An antibody Fv on a cyanobacterial Hfq-related domain: mutations across the interface

The target was an Hfq-related domain-containing protein from Synechococcales, a group of cyanobacteria; the chain studied may be only one domain of it.

Target sequence: MGSSPDRRSADLDTSQPGVRQIQAWIRAELPLSLQLSNGSNLSGRPLWIDPCFLAVEPEPGASPVLINRDAIVLLRSLA

The binder was an antibody Fv, a heavy variable domain (H:) paired with a light one (L:), and its residues are numbered sequentially along each chain.

Starting Fv: VH: EVQLVESGGGLVKPGGSLKLSCTASGFTFSESGMSWVRQTPEKRLEWVAFINDDGSRKYYPDTVKGRFTISRDNAENTLYLQMSSLKSEDTAIYYCARLPSGDKSYWGLGTTLTVSS VL: DIQMTQSPSSLSASLGGRVTITCKASQDIKLYLAWYQHKPGKGPRLLIHYANQLVPGIPSRFSGSGSGRDYSFSISNLEPEDVATYYCLQHRNLYSFGAGTKLELK

This is the structural model for those sequences.
Amino acid sequence: MGSSPDRRSADLDTSQPGVRQIQAWIRAELPLSLQLSNGSNLSGRPLWIDPCFLAVEPEPGASPVLINRDAIVLLRSLA
Amino acid sequence: EVQLVESGGGLVKPGGSLKLSCTASGFTFSESGMSWVRQTPEKRLEWVAFINDDGSRKYYPDTVKGRFTISRDNAENTLYLQMSSLKSEDTAIYYCARLPSGDKSYWGLGTTLTVSS
Amino acid sequence: DIQMTQSPSSLSASLGGRVTITCKASQDIKLYLAWYQHKPGKGPRLLIHYANQLVPGIPSRFSGSGSGRDYSFSISNLEPEDVATYYCLQHRNLYSFGAGTKLELK
Repeated sequence: MGSSPDRRSADLDTSQPGVRQIQAWIRAELPLSLQLSNGSNLSGRPLWIDPCFLAVEPEPGASPVLINRDAIVLLRSLA
Repeated sequence: EVQLVESGGGLVKPGGSLKLSCTASGFTFSESGMSWVRQTPEKRLEWVAFINDDGSRKYYPDTVKGRFTISRDNAENTLYLQMSSLKSEDTAIYYCARLPSGDKSYWGLGTTLTVSS
Repeated sequence: DIQMTQSPSSLSASLGGRVTITCKASQDIKLYLAWYQHKPGKGPRLLIHYANQLVPGIPSRFSGSGSGRDYSFSISNLEPEDVATYYCLQHRNLYSFGAGTKLELK
């Protein structure tokens, strides 16, 4: 099973071990800490990941913050 | 250097209304979710309201829902709590707080509300 | 709503000793648990976030542990400045505090 060259590039590549690890943390609802390329830091509950973004809830019930995946320098589970 | 300064507390009769204010400095208020938390005379801490960074989401526990309204003015770095239909059990010290977001948490010193006949 | 049961309600202990405080949640809170220290005339001070992560600047004699519904907080080598009331806070689903534990020195 492979992606079609003519498909839209919105498909998440789950062959990548990093993607699978983040998906596991999302399913477990484990808090994550992120260091971003602009020097800022963010922590919270990971909600979902797509080809472009990782969504994080910084406080319970708050609007998700969408983080450009290319801007993530370091990402860790806080568990 | 982070400061949260509450004001507007006082003595109010049951059924009355009061509006609390909190001015913030030393952090980016407009990017932070904010809460009001009260400490009862029995020294319990009770969360009473949350508002997200742009004010589009607000939440309350059932004990105050319909009576309390949280709001914010990001241009003035100010958080508000409008309270109505006050009851004796609302007597408490009210804190303006940023509850944990990672390792960040900030609190004021509180303002006292007394609800008494 | 998630209810937090904190024990004990008060403690008395000797300087240099060790105390442990527990919080039990009414449902799994997935490590979304903080520990606060509160002294009269001051705002609460965050000590531990995400159950076991020590806040920068907090002495290492403070520690937290637990998972699921059951969480513990310990202070070793007790010092006079540790006299305070301690609270757990769950932030998995909105917010709920434990009832608090008043710590006194003998």

The site on the target combined a strand, Leu42 to Pro46, with the loops around it: Glu29 to Pro31, Pro58 to Ser63, and Leu78 to Ala79. It was largely apolar, rich in proline and glycine, with acidic Glu29 and Glu59 and basic Arg45 as its charged landmarks. In the starting model the heavy chain covered the Glu59 to Ser63 loop, where H:Phe50 lay against Glu59 and H:Arg57 hydrogen-bonded to the loop. The light chain covered the rest. L:Tyr32 sat among Glu29, Pro31 and Arg45, L:Tyr50 rested on Pro31, Ser43 and Leu78, and L:Arg92 paired with Glu29. Both the structures and the changes in binding described here were computed, not measured.

1. The first mutant combined H:Ser32Asn in CDR-H1 with L:Arg92Lys and L:Leu94Phe in CDR-L3, and the predicted verdict was stabilizing for binding, by a clear margin. All three mutations were carried into the working design. L:Lys92 kept the salt bridge to target Glu29, while L:Phe94 lay against Pro60 and Gly61, which L:Leu94 had only grazed. H:Asn32 had no steady contact. H:Arg57 gave up its hydrogen bonds to the backbone of Gly61 and Ala62, but H:Arg98 gained a salt bridge to Glu59. The larger aromatic surface at L:94 probably suited this apolar loop, though the three mutations were not separated.

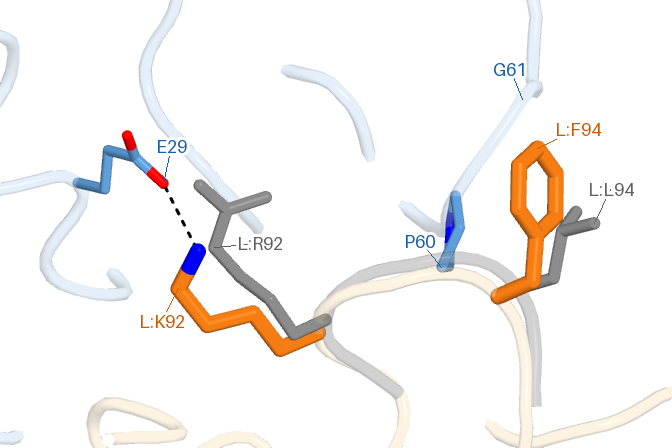
Close-up of L:Arg92Lys and L:Leu94Phe with target Glu29, Pro60 and Gly61; the old side chains are gray, the new ones orange and the target's residues blue. These views use one predicted model apiece and draw its polar contacts as dashes; the text counts only contacts that most of the models share.

2. The mutant with L:Lys30Gly and L:Tyr32Asp, both in CDR-L1, showed much poorer predicted binding, and the working design was kept. L:Lys30 had hydrogen-bonded to the backbone of target Ala28, and L:Tyr32 to that of Glu29 while lying against Pro31 and Arg45. The mutant complex could not be modelled reliably, so its new contacts cannot be read. An acidic residue in place of L:Tyr32, close to Glu29, may have introduced charge repulsion, but the loss of L:Lys30 could have mattered as much.

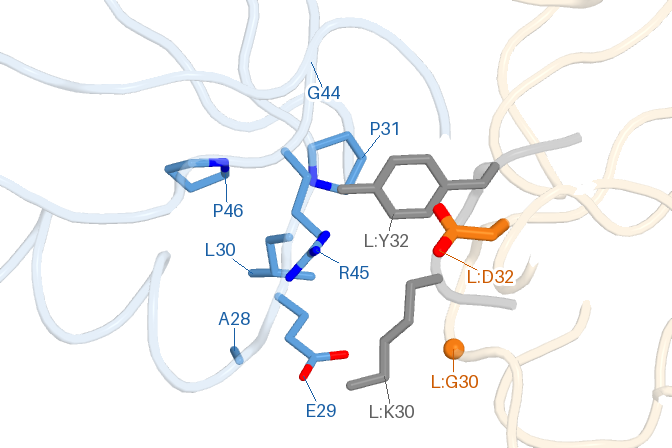
Close-up of L:Tyr32Asp and L:Lys30Gly with target residues including Ala28, Glu29, Pro31 and Arg45.

3. L:Lys92Arg and L:Phe94Leu, which restored the starting residues at both positions, were evaluated together for their effect on binding, and the predicted call was unfavorable. Neither was kept. L:Arg92 still formed the salt bridge to target Glu29, but L:Leu94 only grazed Pro60. H:Arg57 recovered its hydrogen bonds to Gly61 and Ala62, and H:Phe50 lost its contact with Gly61. Because H:Asn32 was unchanged, the light-chain pair appears to account for at least part of the earlier predicted gain. The smaller, non-aromatic leucine is one plausible reason.

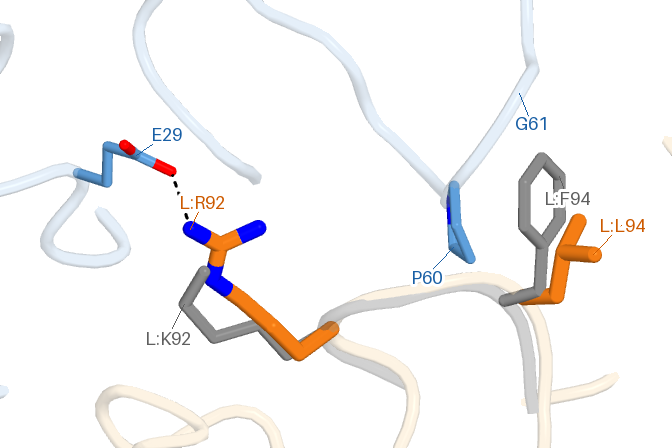
Close-up of L:Lys92Arg and L:Phe94Leu with target Glu29, Pro60 and Gly61.

4. On this prediction, L:Tyr32Trp with L:Lys92Tyr would make binding much weaker, so neither mutation was adopted. L:Trp32 kept the hydrogen bond to the backbone of target Glu29 and the contacts with Pro31 and Arg45. L:Tyr92 replaced the salt bridge to Glu29 with a hydrogen bond, and its own backbone hydrogen-bonded to Arg45. Around them, L:Lys30 lost its bond to Ala28, L:Tyr50 its contact with Ser43, and L:Phe94 its contact with Pro60. Losing the positive charge opposite Glu29 probably contributed, but the pair leaves the share of each mutation open.

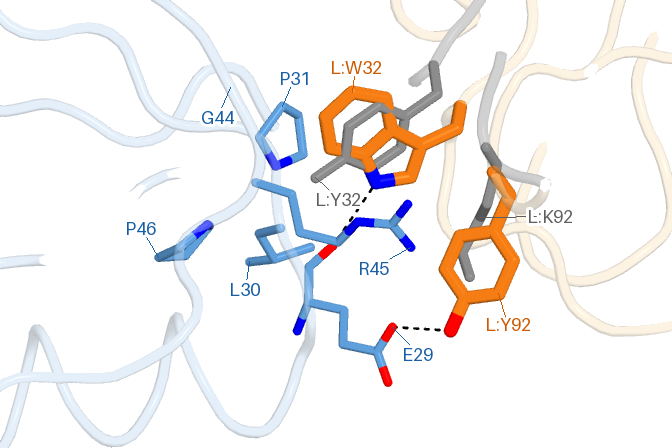
Close-up of L:Tyr32Trp and L:Lys92Tyr with target residues including Glu29, Pro31 and Arg45.

5. H:Leu99Gly and H:Gly102Arg, both in CDR-H3, made predicted binding clearly stronger, and both entered the working design. At H:99 the contact with target Glu59 was marginal before and after. At H:102, glycine had only brushed Ser43, whereas arginine lay against Pro58 and Glu59 and formed a salt bridge to Glu59. That bridge took the place of the one from H:Arg98, which was lost. Opposite charge at H:102 fits the acidic Glu59, although the benefit of H:Leu99Gly was not tested separately.

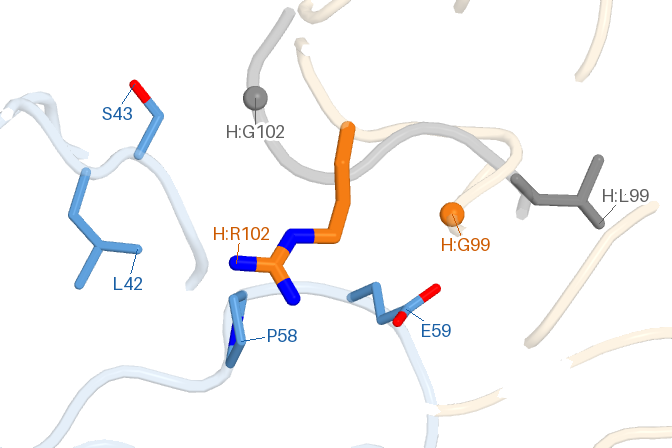
Close-up of H:Gly102Arg and H:Leu99Gly with target Leu42, Ser43, Pro58 and Glu59.

6. For the mutant carrying H:Gly33Ser, H:Arg102Gly and L:Phe94Leu, the predicted verdict was neutral for binding, and the working design stood. H:Arg102 had supplied the salt bridge to target Glu59. In its absence, the backbone of H:Gly102 and both the backbone and side chain of H:Ser101 hydrogen-bonded to Glu59. L:Leu94 merely grazed Pro60, while L:His91 moved against it. H:Ser33 touched only the edge of Ala62. The new polar contacts with Glu59 may have offset the lost charge pair.

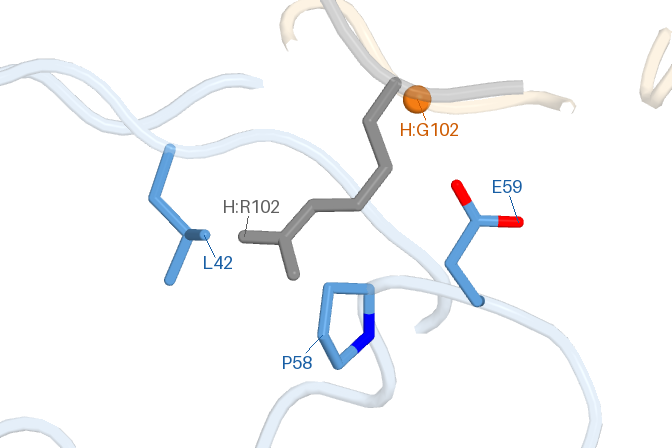
Close-up of H:Arg102Gly with target Leu42, Pro58 and Glu59.

7. The mutant with H:Phe50Met in CDR-H2 and L:Tyr32Gly in CDR-L1 showed poorer predicted binding and was set aside. H:Met50 reached more of the loop than phenylalanine had, touching target Glu59 and Pro60 as well as Gly61 and Ala62. L:Gly32, by contrast, had no steady contact, where L:Tyr32 had hydrogen-bonded to the backbone of Glu29 and covered Pro31 and Arg45. Glycine has no side chain to replace those contacts, which is the likelier source of the loss, though the pair was not split.

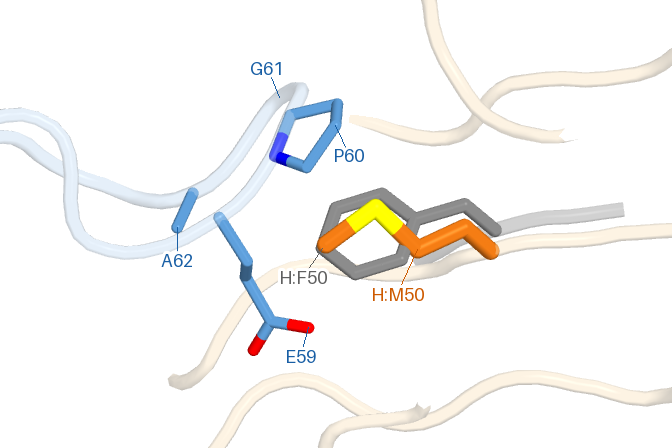
Close-up of H:Phe50Met with target Glu59, Pro60, Gly61 and Ala62.

8. H:Phe50Asn and L:Phe94Tyr were evaluated together for their effect on binding, and the predicted call was neutral; the working design did not change. H:Phe50 had lain against target Gly61 and Ala62, and H:Asn50 hydrogen-bonded to the backbone of Pro60 instead. L:Tyr94 kept its contact with Pro60 but lost the one with Gly61. A polar contact at H:50 may have made up for the lost apolar one, while L:94 stayed aromatic.

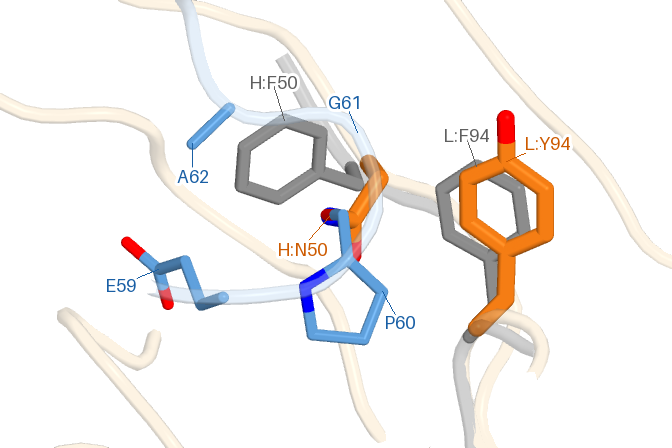
Close-up of H:Phe50Asn and L:Phe94Tyr with target Glu59, Pro60, Gly61 and Ala62.

9. On this prediction, L:Tyr32Gln with L:Asn52His would make binding much weaker, and neither was retained. L:Gln32 only skimmed target Glu29 and Pro31 and lost both the hydrogen bond to the Glu29 backbone and the contact with Arg45. L:His52 gained a hydrogen bond to the backbone of Leu78, where asparagine had made slight contact. That gain evidently did not compensate. Glutamine lacks the aromatic ring of tyrosine, which probably matters beside Pro31.

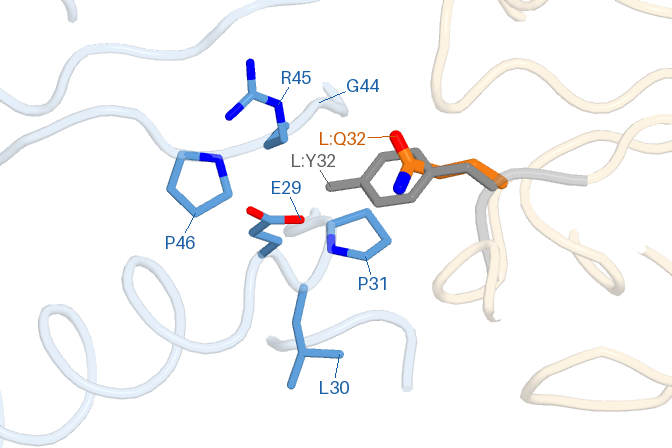
Close-up of L:Tyr32Gln with target residues including Glu29, Pro31 and Arg45.

10. H:Arg102Met with L:Phe94Leu made predicted binding no different, so the working design was kept. H:Met102 stayed against target Glu59 but lost the salt bridge and the contact with Pro58. L:Leu94 again made only slight contact with Pro60, and L:His91 again settled against that proline. As with glycine at H:102, removing the charge carried no visible predicted cost in this pairing. Methionine's apolar bulk may have preserved enough contact.

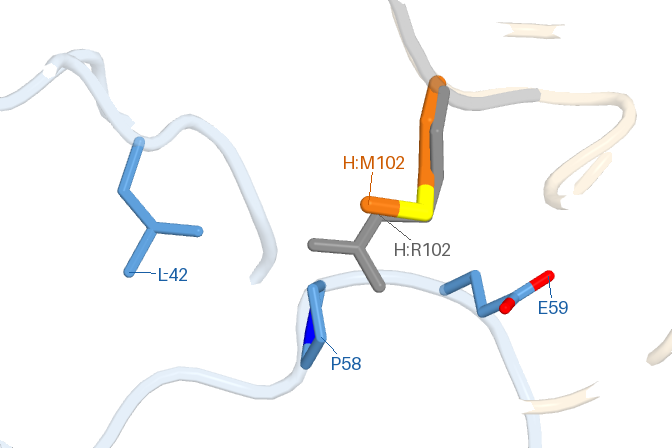
Close-up of H:Arg102Met with target Leu42, Pro58 and Glu59.

11. For the mutant with H:Phe50Trp, L:Lys30Val and L:Tyr50Glu, the predicted verdict was strongly destabilizing for binding, and none of the three was kept. H:Trp50 added contact with target Glu59 to those with Gly61 and Ala62. L:Val30 lost the hydrogen bond to the backbone of Ala28 and leaned on Leu30 instead. L:Glu50 still touched Pro31 and Leu78 but not Ser43. H:Arg57 and L:Gln53 each gained a hydrogen bond, to Gly61 and Arg76. A charged side chain on the mostly apolar patch under L:50 is a plausible cause, but not an isolated one.

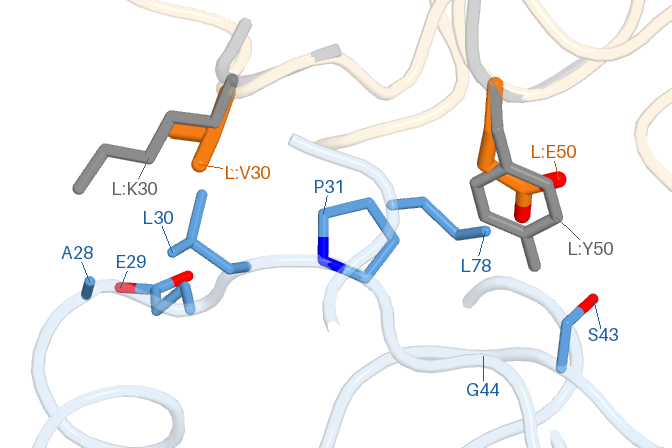
Close-up of L:Tyr50Glu and L:Lys30Val with target residues including Ala28, Pro31, Ser43 and Leu78.

12. The mutant with H:Asn52Val and L:Tyr50Phe showed essentially unchanged predicted binding, and the working design remained in place. H:Val52 made the same marginal contact with target Gly61 and Ser63 as asparagine had. L:Phe50 kept the contacts with Pro31, Ser43 and Leu78 and added Gly44. Phenylalanine retains the aromatic ring and loses only the hydroxyl, so the ring is probably the part of L:Tyr50 that matters here.

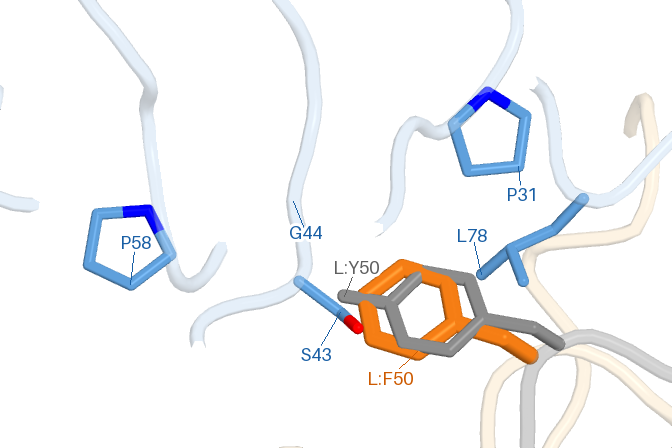
Close-up of L:Tyr50Phe with target Pro31, Ser43, Gly44, Pro58 and Leu78.

13. H:Gly99Leu, a return to the starting residue, and L:Tyr32Trp were evaluated together, and the predicted call was strongly unfavorable. Neither was adopted. H:Gly99 had made only slight contact with target Glu59, while L:Tyr32 had held the Glu29, Pro31 and Arg45 corner. The complex was not modelled with confidence, so no new contacts can be trusted. Tryptophan's greater bulk may be poorly tolerated at L:32, but H:Leu99 could equally have contributed.

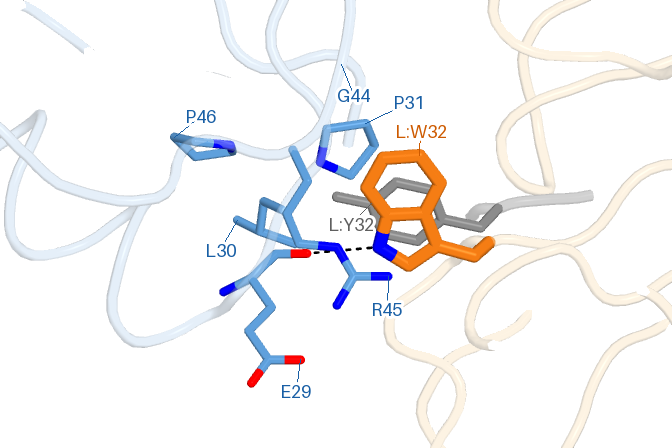
Close-up of L:Tyr32Trp with target residues including Glu29, Pro31 and Arg45.

14. On this prediction, H:Pro100Arg with L:Phe94His would make binding weaker, and the working design was unchanged. The backbone of H:Arg100 hydrogen-bonded to target Glu59, which proline had barely met. H:Arg102 shifted its contact from Pro58 to Leu42. L:His94 only brushed Pro60, though L:His91 moved against it. Histidine is more polar than phenylalanine and may suit this apolar spot less well, but the contacts do not show which mutation was responsible.

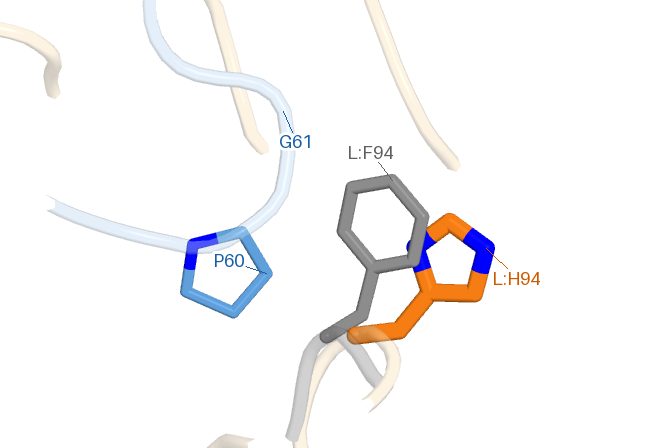
Close-up of L:Phe94His with target Pro60 and Gly61.

15. H:Asp53Gln in CDR-H2 with L:Gln53Ile in CDR-L2 made predicted binding weaker, and both were dropped. H:Gln53 lay against target Ser63 and hydrogen-bonded to its backbone, where aspartate had barely touched it. L:Ile53 kept the contact with Leu78. H:Arg102 lost its contact with Pro58. The listed contacts do not explain the result, since the mutated positions themselves appeared to gain or hold contact.

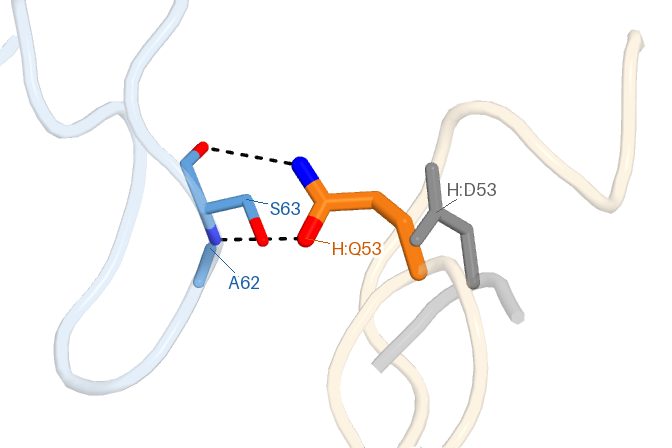
Close-up of H:Asp53Gln with target Ala62 and Ser63.

16. For the mutant with H:Gly33Asn and L:Asn52His, the predicted verdict was neutral for binding, and the working design was kept. H:Asn33 hydrogen-bonded to target Glu59 and lay against it, and L:His52 bonded to the backbone of Leu78. H:Arg57 regained its bonds to Gly61 and Ala62, while H:Arg102 lost Pro58. These extra polar contacts brought no predicted gain, for reasons the contacts do not show. L:His52 was at least tolerated here, which points to L:Gln32 as the likelier problem in the earlier mutant that paired them.

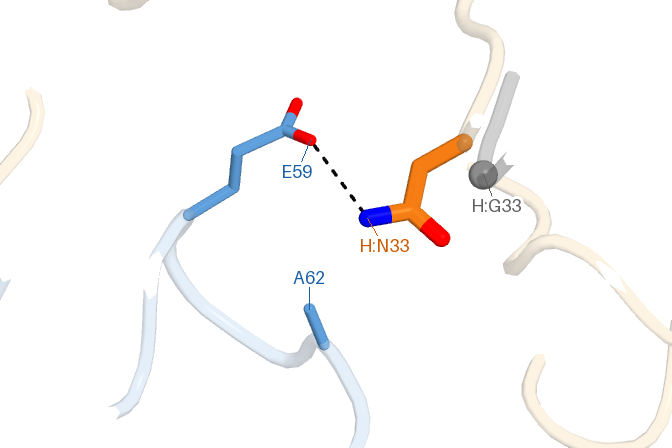
Close-up of H:Gly33Asn with target Glu59 and Ala62.

17. The mutant with H:Phe50Glu, H:Gly99Arg and L:Tyr32Val showed much poorer predicted binding and was rejected. The modelled Fv shifted on the target. H:Glu50 had no steady contact, and H:Arg99 made only marginal ones along Glu59 to Ala62. L:Val32 left Glu29, Pro31 and Arg45 and rested on Pro60, while L:Phe94 lost Pro60 and Gly61. Valine has neither the ring nor the hydroxyl of tyrosine, which may have helped loosen that corner, but three simultaneous mutations prevent a firm assignment.

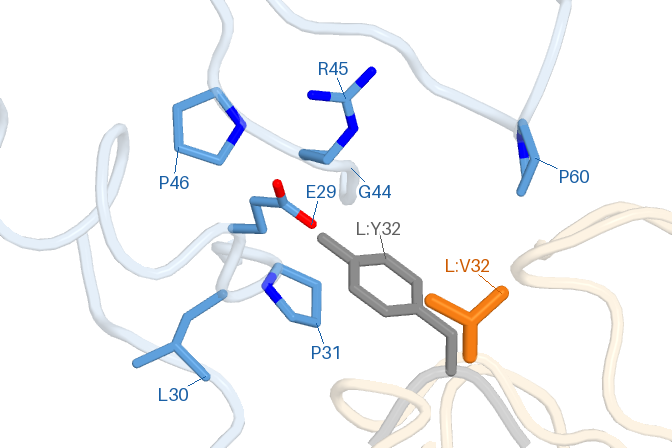
Close-up of L:Tyr32Val with target residues including Glu29, Pro31, Arg45 and Pro60.

The best design overall was therefore the one reached with the CDR-H3 pair. It carried H:Ser32Asn, H:Leu99Gly, H:Gly102Arg, L:Arg92Lys and L:Leu94Phe, and was predicted to bind far better than the starting Fv.

Final Fv: VH: EVQLVESGGGLVKPGGSLKLSCTASGFTFSENGMSWVRQTPEKRLEWVAFINDDGSRKYYPDTVKGRFTISRDNAENTLYLQMSSLKSEDTAIYYCARGPSRDKSYWGLGTTLTVSS VL: DIQMTQSPSSLSASLGGRVTITCKASQDIKLYLAWYQHKPGKGPRLLIHYANQLVPGIPSRFSGSGSGRDYSFSISNLEPEDVATYYCLQHKNFYSFGAGTKLELK

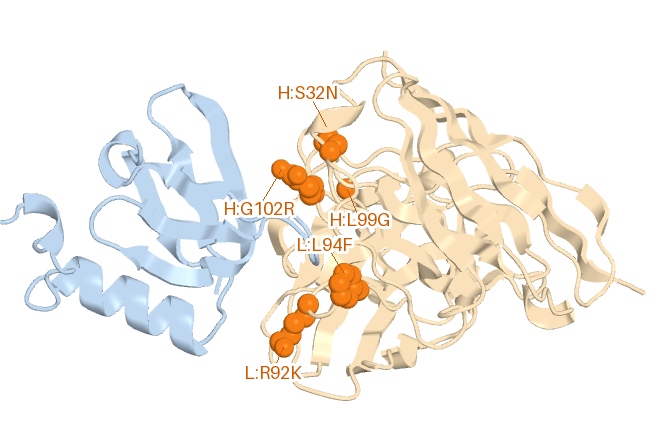
The whole final complex, with the target pale blue, the binder pale orange and the side chains that differ from the start shown as orange spheres.

What the predictions favor on this target is a light chain that holds the Glu29, Pro31 and Arg45 corner. Tyrosine at L:32 is the clearest preference: aspartate, tryptophan, glutamine, glycine and valine all appeared in mutants that lost ground, though never alone. L:Lys30 deserves similar caution, since both mutants that replaced it fared much worse. At L:92 a positive charge suits Glu29, and lysine is the safer choice over arginine, although the two were compared only alongside changes at L:94. L:50 wants an aromatic ring, with or without the hydroxyl.

Against the Pro60 and Gly61 loop, phenylalanine at L:94 is favored but not strictly required, because tyrosine and leucine were tolerated in some combinations. H:50 is also permissive, accepting even asparagine. At H:102, arginine pairs well with Glu59, yet glycine and methionine cost nothing visible when combined with L:Leu94, so part of the CDR-H3 gain may belong to H:Gly99. Acidic side chains at L:32, L:50 and H:50 are best avoided, since each came with a large predicted loss, always in company. Finally, added contacts are not a reliable guide by themselves: several mutants gained hydrogen bonds without any predicted improvement.